The starting design was a 125-residue nanobody modelled against a DUF982 domain-containing protein from Mesorhizobium. Every structure and binding effect described here was predicted by computation, not measured.

Starting design: EVQLVESGGGLVQPGGSLRLSCAASGFDSGRKAMYWVRQAPGKGLEWVSEISSRGNYIKYPQSVRGRFTISRDNAKNTLYLQMNSLRPEDTAVYYCAKITPGGFFSEDLEDMFVRGQGTLVTVSS

Target: MDQLHFFSPVRISRGQGHPAEEIDSVAEAMMFLRKWPTGRRGPVYQCALNCCSAALSGQMSAEEARKAFTGFARITRLLDDDMALPVGGEGKASVHALRR

In silico complex, binder last:
């Protein structure tokens, strides 16, 4: 479809101190994925890429592609909730809302 | 065509206030996060405020937190920046901006943002 907008955008960020970006459509998600580092293109990346490609060709809804892209963003720690979200406890930066 | 037109800059004494406006057109600004960025004389671009498309997420860097307030009126396609307790180091050209496609991967802010012509804010005694 000509727009393929998401019902709500996916917010992504490099972390605290960086501006967040809103990914609002399948086209924008695909553009993001095409620039993702090649050495970090694991299974969740491939799923997001395939779903976004299927949505662009009309074989899948924009919302299904959004779900796959959100999963990719979650696993790769790009999601921006209210603040930059350090991940807690595993030798990475802690998530603000700490595990409990 | 994307157009961002800033206004409201001027000369103000330290401790003073200014309110900047930005008229956006040529894109669906209500579906985009919007930003204020600034460039001080002889310096690079600095991000100073961000507001989500729906206005429910707002961010500031430490340098302006508590002094600047971003807001938007999506019915008017207008972005605002209220600047209070201004300091001489706030002197800069202020730009209304959006992130360019793929801007997440940009290494500097100039490549990350599409911005207007800017409005000059001078804070001086």
């Amino acid at each position: 479809m000509d727009q393929l907008h998401f019902f709500s955008p996916v917010r992504i960020s490099r972390g605290q101190g960086h501006p967040a970006e809103e990914i609002d459509s399948v086209a924008e998600a695909m553009m993001f994925l095409r620039k993702w580092p090649t050495g970090r293109r694991g299974p969740v990346y491939q799923c997001a890429l395939n779903c976004c490609s299927a949505a662009l060709s009309g074989q899948m809804s924009a919302e299904e592609a959004r779900k796959a892209f959100t999963g990719f963003a979650r696993i790769t720690r790009l999601l921006d909730d209210d603040m930059a979200l350090p991940v807690g406890g595993e030798g990475k930066a802690s998530v603000h809302a700490l595990r409990r | 065509e994307v157009q961002l037109v800033e206004s409201g800059g001027g000369l103000v004494q330290p401790g003073g206030s200014l309110r900047l406006s930005c008229a956006a057109s040529g894109f669906d600004s209500g579906r985009k996060a919007m930003y204020w960025v600034r460039q001080a004389p002889g310096k690079g671009l600095e991000w100073v405020s961000e507001i989500s498309s729906r206005g429910n997420y707002i961010k500031y860097p430490q340098s302006v937190r508590g002094r600047f307030t971003i807001s938007r009126d999506n019915a008017k396609n207008t972005l605002y920046l209220q600047m209070n307790s201004l300091r001489p180091e706030d002197t800069a050209v202020y730009y209304c901006a959006k992130i360019t496609p793929g801007g997440f991967f940009s290494e500097d802010l100039e490549d990350m943002f599409v911005r207007g012509q800017g409005t000059l804010v001078t804070v001086s005694s």

With each chain numbered sequentially, not by an antibody scheme, the binder sat along the target stretch from His18 to Asp24. In CDR1, Arg31 and Lys32 formed salt bridges with target Asp24 and Glu28, respectively. CDR2 hydrogen-bonded to target Glu22 and lay against target Arg11. CDR3 set Phe104 and Phe105 against a surface that included target Phe32, Lys35 and Trp36. This design was the first baseline.

## Round 1: E50F+F105L

Binder Glu50 had formed a salt bridge with target Arg11, touched target Pro19 and Ala20, and hydrogen-bonded to the latter's backbone. Binder Phe105 had rested on target Phe32, Lys35 and Trp36. Judged against the baseline, the variant's predicted hold on the target was firmer, and both changes were kept.

In a shifted pose, Phe50 lay against target Arg11 and Ala20, while Leu105 retained all three partners. Relieving repulsion between binder Glu50 and nearby target Asp80 may have helped, but this round could not separate the changes.

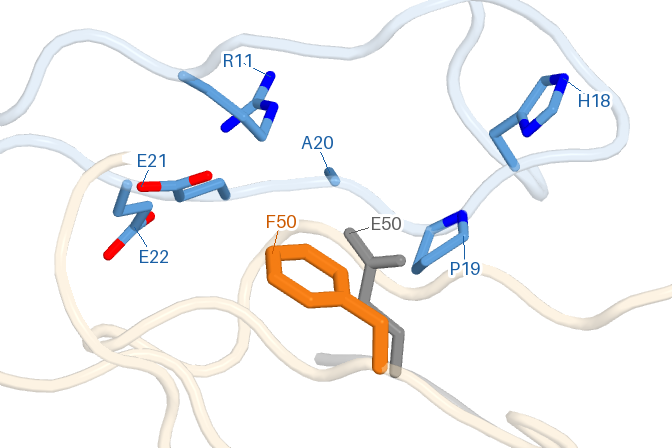
E50F, with the old side chain in gray, the new in orange, and target Arg11 and His18 through Glu22 in blue. These views use one predicted model apiece and draw its polar contacts as dashes; the text counts only contacts that most of the models share.

## Round 2: I58W

Binder Ile58, in CDR2, had made no lasting contact with the target. I58W conferred essentially no change in predicted binding and was not kept. The tryptophan reached target Ala93, but this contact outside the main site apparently added little.

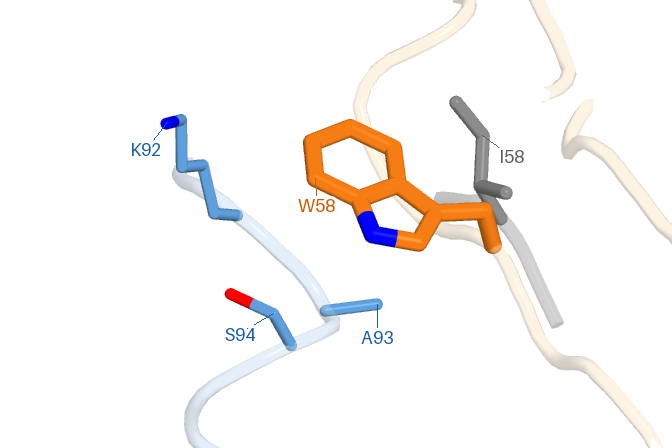
I58W with target Lys92, Ala93 and Ser94.

## Round 3: S53K

Binder Ser53, in CDR2, had hydrogen-bonded to target Glu22 through both backbone and side chain. The interface for S53K was predicted to be far worse than the baseline's, and the change was dropped.

The pose moved, and Lys53 touched target Asp24 and paired with target Glu28. Both serine bonds disappeared, as did both CDR1 salt bridges. The long side chain probably bought one ion pair by disrupting a larger network.

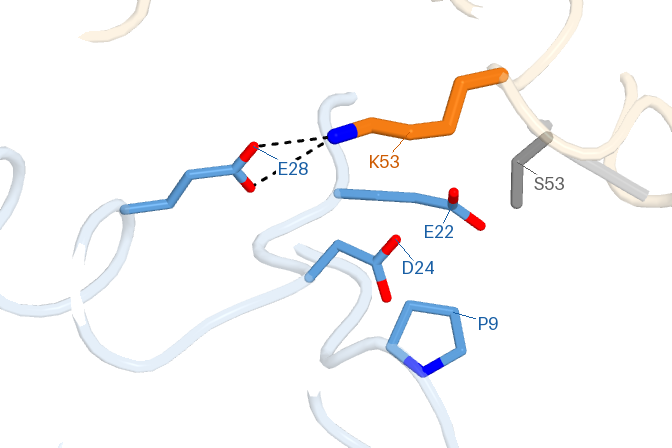
S53K with target Pro9, Glu22, Asp24 and Glu28.

## Round 4: K59Q

Binder Lys59, in CDR2, had touched target Gln16 and hydrogen-bonded to target Ser13 and the backbones of target Gly15 and His18. By the model's reckoning, the K59Q variant was a stronger binder, and it became the baseline.

Gln59 bonded to the target backbone at His18 and Ala20. An amide can both donate and accept hydrogen bonds, which may have suited this loop better than lysine's charged, donor-only tip.

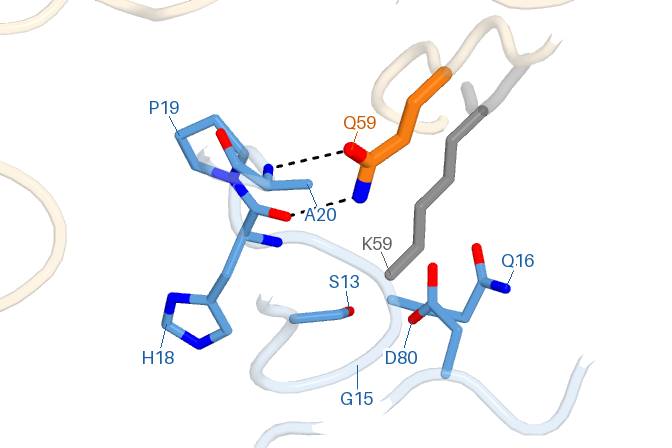
K59Q with target residues including Ser13, Gly15, His18 and Ala20.

## Round 5: Y57I

Binder Tyr57, in CDR2, had lain against target Arg11. Given Y57I, the variant was expected to fall short of the baseline in binding, so tyrosine stayed.

Ile57 still touched that arginine, but binder Gln59 lost its bond to target His18. A flat ring probably covered the arginine better than a branched chain did.

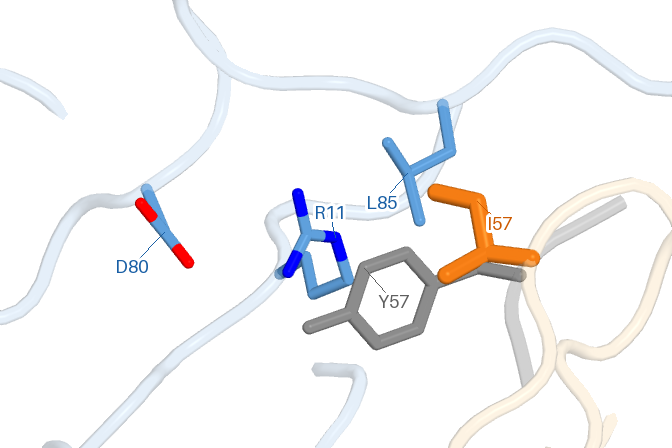
Y57I with target Arg11, Asp80 and Leu85.

## Round 6: P101I+L105G

In CDR3, Pro101 had touched target Glu28 and Met31 and made a backbone hydrogen bond to target Lys35. Binder Leu105 had covered target Phe32, Lys35 and Trp36. As far as predicted binding went, the pair was detrimental and was discarded.

Ile101 kept the packing without the hydrogen bond, and Gly105 only grazed target Arg14. Uncovering the aromatic patch was a plausible cause, though neither change was tested alone.

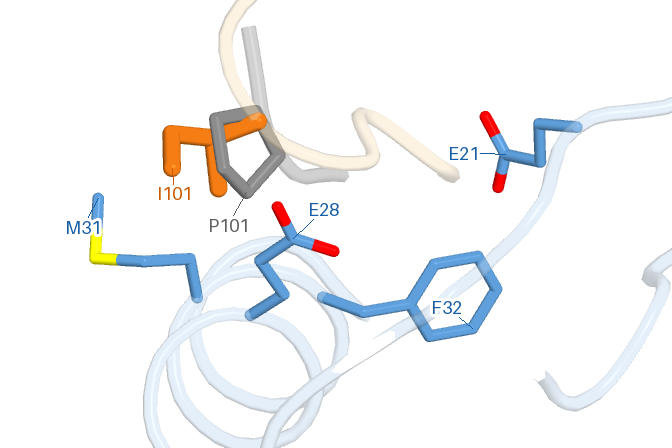
P101I with target Glu21, Glu28, Met31 and Phe32.

## Round 7: R31K+Y35F

In CDR1, Arg31 had touched target His5, bonded to the backbone of target Phe6 and paired with target Asp24. Binder Tyr35 had rested on target Pro19 and bonded to the backbone of target Ala20. The variant's computed hold was far looser than the baseline's, and neither change was kept.

No reliable pose emerged, so new contacts could not be read. Both changes looked conservative, but each removed hydrogen-bonding capacity, perhaps weakening two anchors at once.

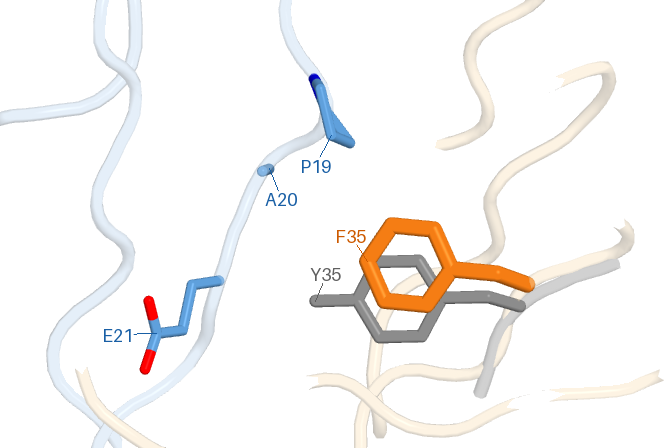
Y35F with target Pro19, Ala20 and Glu21.

## Round 8: F50I

Binder Phe50 had spanned target Arg11 and Ala20. Relative to the baseline, F50I conferred diminished binding in the model and was dropped. Ile50 touched only the alanine, suggesting that the ring's reach toward the arginine mattered.

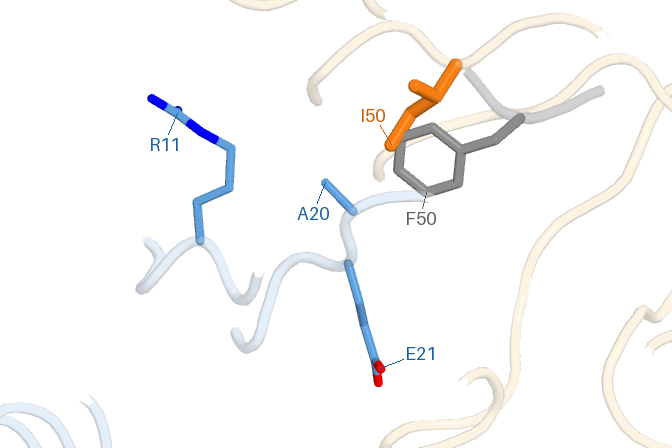
F50I with target Arg11, Ala20 and Glu21.

## Round 9: S53R

This change again replaced the binder serine that hydrogen-bonded to target Glu22. The modelled interface for S53R was far worse than the baseline's, so serine remained.

Arg53 kept the backbone bond and added contacts with target Phe7, Pro9 and Asp24, while binder Arg54 lost target Phe7 and Ser8. Like lysine, arginine gave up the hydroxyl's bond and seemed to compete with its neighbours for partners.

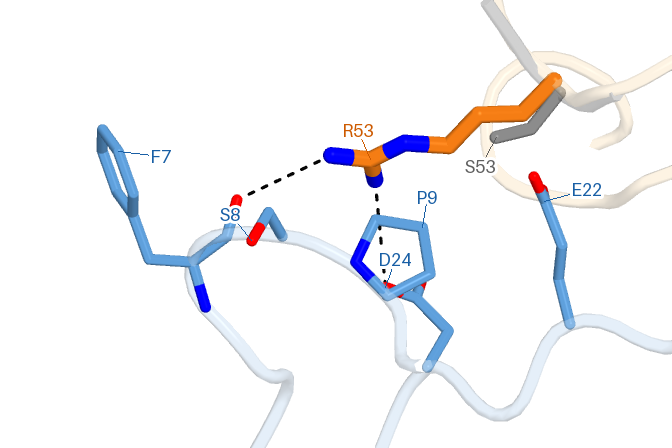
S53R with target Phe7, Ser8, Pro9, Glu22 and Asp24.

## Round 10: L105D

Binder Leu105 had sat on target Phe32, Lys35 and Trp36. With L105D, the variant was expected to bind less well than the baseline and was set aside.

Asp105 merely brushed target Arg14 and Lys35, and other CDR3 contacts fell away. Despite those positive charges nearby, the patch appeared to favor a nonpolar side chain, probably because burying a carboxylate is costly.

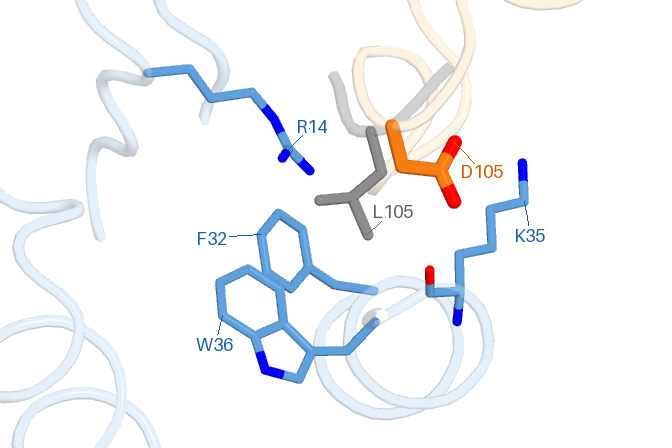
L105D with target Arg14, Phe32, Lys35 and Trp36.

## Round 11: R31K

Binder Arg31 had linked target His5, Phe6 and Asp24. For predicted binding, R31K alone was detrimental, and it was not kept.

Lys31 scarcely reached target Asp24, which paired with binder Lys32 instead. Charge alone seemed insufficient, since arginine's broad guanidinium group can serve several partners at once. The loss was smaller than in round 7, suggesting that Y35F had contributed there.

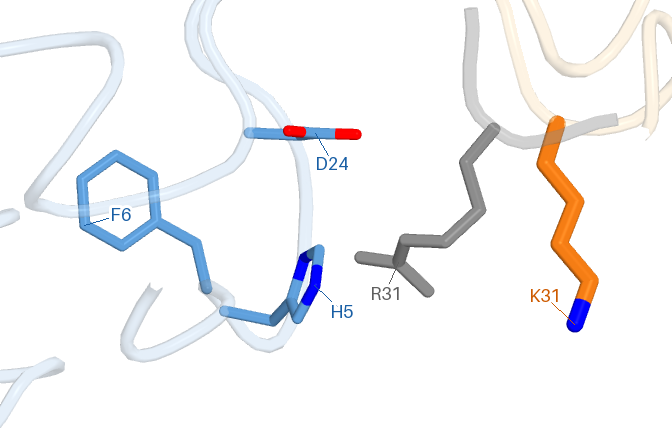
R31K with target His5, Phe6 and Asp24.

## Round 12: Y57L

Binder Tyr57 had target Arg11 as its only steady partner. Judged against the baseline, the Y57L variant's predicted hold was looser, and the change was dropped.

Leu57 kept that contact and binder Asn56 gained a hydrogen bond to the same arginine, but binder Gln59 again lost target His18. A second aliphatic residue thus appeared unable to stand in for tyrosine.

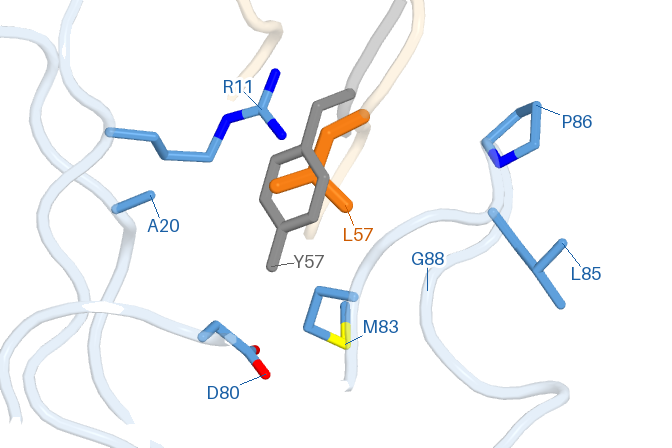
Y57L with target residues including Arg11, Ala20, Asp80 and Leu85.

## Round 13: L105F+D108N

In CDR3, Leu105 had contacted target Phe32, Lys35 and Trp36, whereas Asp108 had no regular partner on the target. Together the changes diminished computed binding, and the baseline stood.

Phe105 met the same three residues, and Asn108 remained unengaged. The pose shifted, costing binder Pro101 and Gly102 their backbone bonds to the target. The bulkier ring may have displaced the loop, though the lost charge could also have mattered.

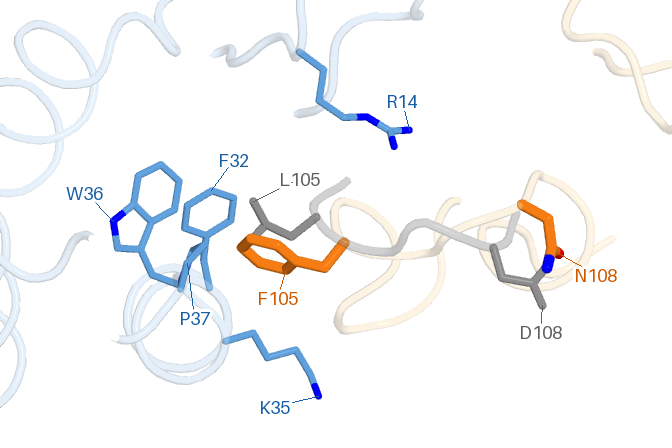
L105F+D108N with target Arg14, Phe32, Lys35, Trp36 and Pro37.

## Round 14: R31K+G103Y

Binder Arg31 had engaged target His5, Phe6 and Asp24, while Gly103 in CDR3 had only skimmed target Glu21 and Lys35. By the model's reckoning, the variant was a weaker binder than the baseline, and it was discarded.

Tyr103 made a backbone bond to target Glu21, but Lys31 had no stable contact, and binder Lys32 and Arg54 lost their partners as the pose moved. The tyrosine apparently could not offset the cost already seen for R31K.

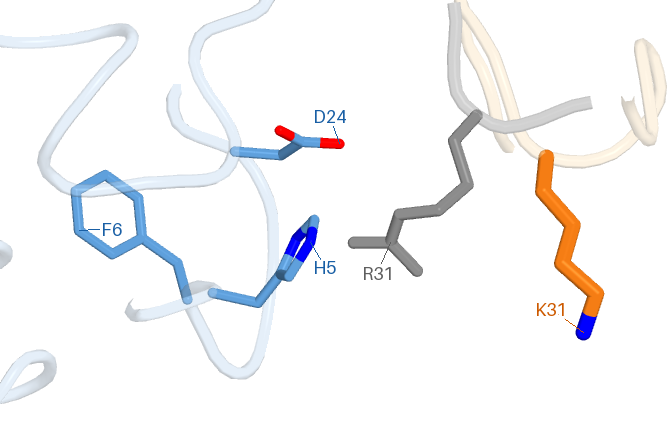
The R31K change beside target His5, Phe6 and Asp24.

## Round 15: Y35I+F50R

Binder Tyr35 had touched target Pro19 and bonded to the backbone of target Ala20, and binder Phe50 had covered target Arg11 and Ala20. The pair's computed interface was far worse than the baseline's, and neither change was retained.

Ile35 kept only the proline contact. Arg50 bonded to target Ala20 and paired with target Glu22 but no longer touched target Arg11, and binder Arg54 lost its contacts. The new polar bonds seemingly did not repay the loss of two aromatic side chains.

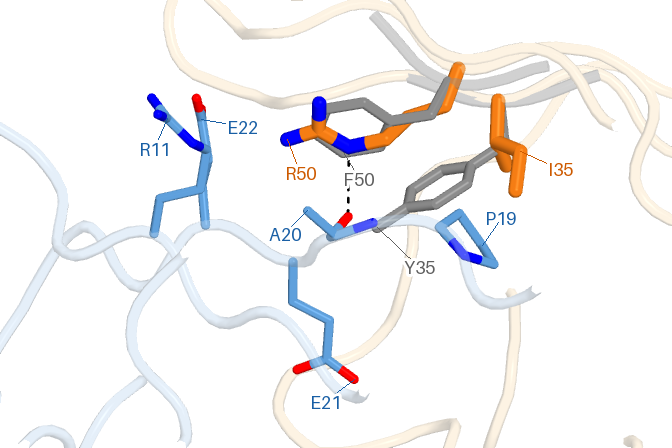
Y35I+F50R with target Arg11 and Pro19 through Glu22.

## Round 16: Y35L

Binder Tyr35 had combined packing against target Pro19 with a hydrogen bond to target Ala20. Given Y35L, the variant was expected to trail the baseline in binding, so tyrosine stayed.

Leu35 hardly reached the proline, and binder Gln59 lost target His18. Leucine probably lacked both the length and the hydroxyl that this site used.

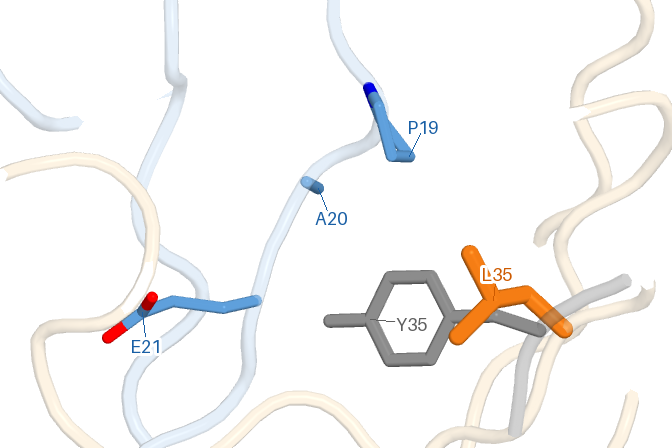
Y35L with target Pro19, Ala20 and Glu21.

## Round 17: Y57D

Binder Tyr57 had offered target Arg11 an uncharged ring. As far as modelled binding went, Y57D was detrimental and was dropped.

Asp57 did form a salt bridge with the arginine, while binder Gln59 once more lost target His18. All three replacements suggested that tyrosine's shape mattered more here than hydrophobicity or complementary charge.

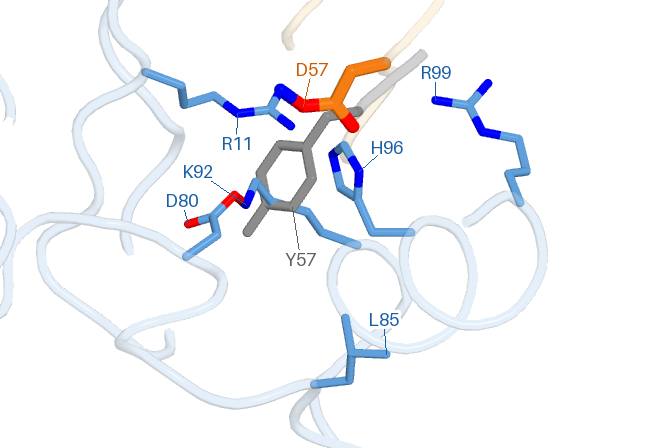
Y57D with target residues including Arg11, Asp80 and Arg99.

## Round 18: L105F

This change alone restored the starting residue in place of binder Leu105, which had lain on target Phe32, Lys35 and Trp36. The variant's predicted hold was looser than the baseline's, and leucine remained.

In a shifted pose, Phe105 traded target Lys35 for target Arg14, and binder Phe104 lost target Phe32. Leucine probably let the loop seat better. This supported a contribution from F105L in round 1, although E50F was never isolated.

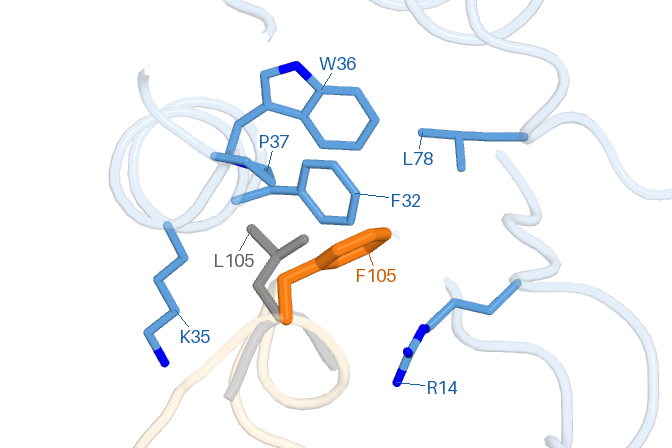
L105F with target residues including Arg14, Phe32, Lys35 and Trp36.

## Round 19: T100G

Binder Thr100, in CDR3, had made only glancing contact with target Glu21 and Lys35. Judged against the baseline, T100G conferred improved predicted binding and was kept.

Gly100 had no steady contact itself, but the pose shifted. Binder Gly102 took over from Pro101 in bonding to target Lys35, and binder Phe104 gained target Ile23. Glycine's backbone freedom probably let CDR3 settle more favorably. Binder Gln59 lost target His18 here too, so that bond appeared dispensable.

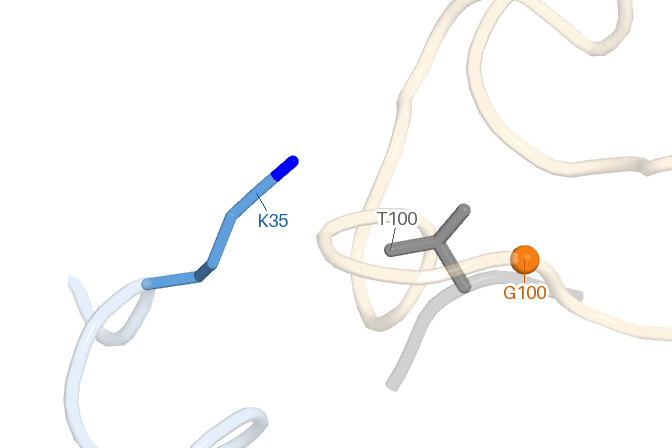
T100G with target Lys35.

## The resulting design

The best design was the round 19 variant, carrying E50F+K59Q+T100G+F105L. It was predicted to bind far better than the start, with a confidently modelled interface.

Final design: EVQLVESGGGLVQPGGSLRLSCAASGFDSGRKAMYWVRQAPGKGLEWVSFISSRGNYIQYPQSVRGRFTISRDNAKNTLYLQMNSLRPEDTAVYYCAKIGPGGFLSEDLEDMFVRGQGTLVTVSS

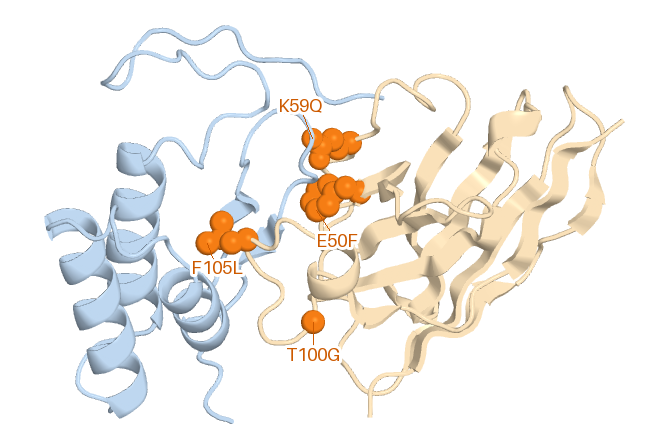
The whole final complex, with the target in pale blue, the binder in pale orange and the side chains that differ from the start as orange spheres.

On the polar side of the interface, the predictions favored precise hydrogen bonding. That meant arginine at binder position 31 for target His5, Phe6 and Asp24, and a small serine at 53 for target Glu22. Tyrosine at 35 and glutamine at 59 suited the target backbone at Ala20.

For packing, they favored aromatic rings at binder positions 50 and 57 against target Arg11, and leucine at 105 on target Phe32, Lys35 and Trp36. Glycine at 100 seemed to help that loop settle. Binder Phe104 also made broad contact but was never varied.

The changes to avoid, by these predictions, were long positive side chains at 53, lysine at 31, and loss of the rings at 35, 50 or 57. At 105, aspartate and phenylalanine both fell short, as did the pair that included glycine. New salt bridges were a poor guide, since those made from positions 50, 53 and 57 all came with weaker predicted binding.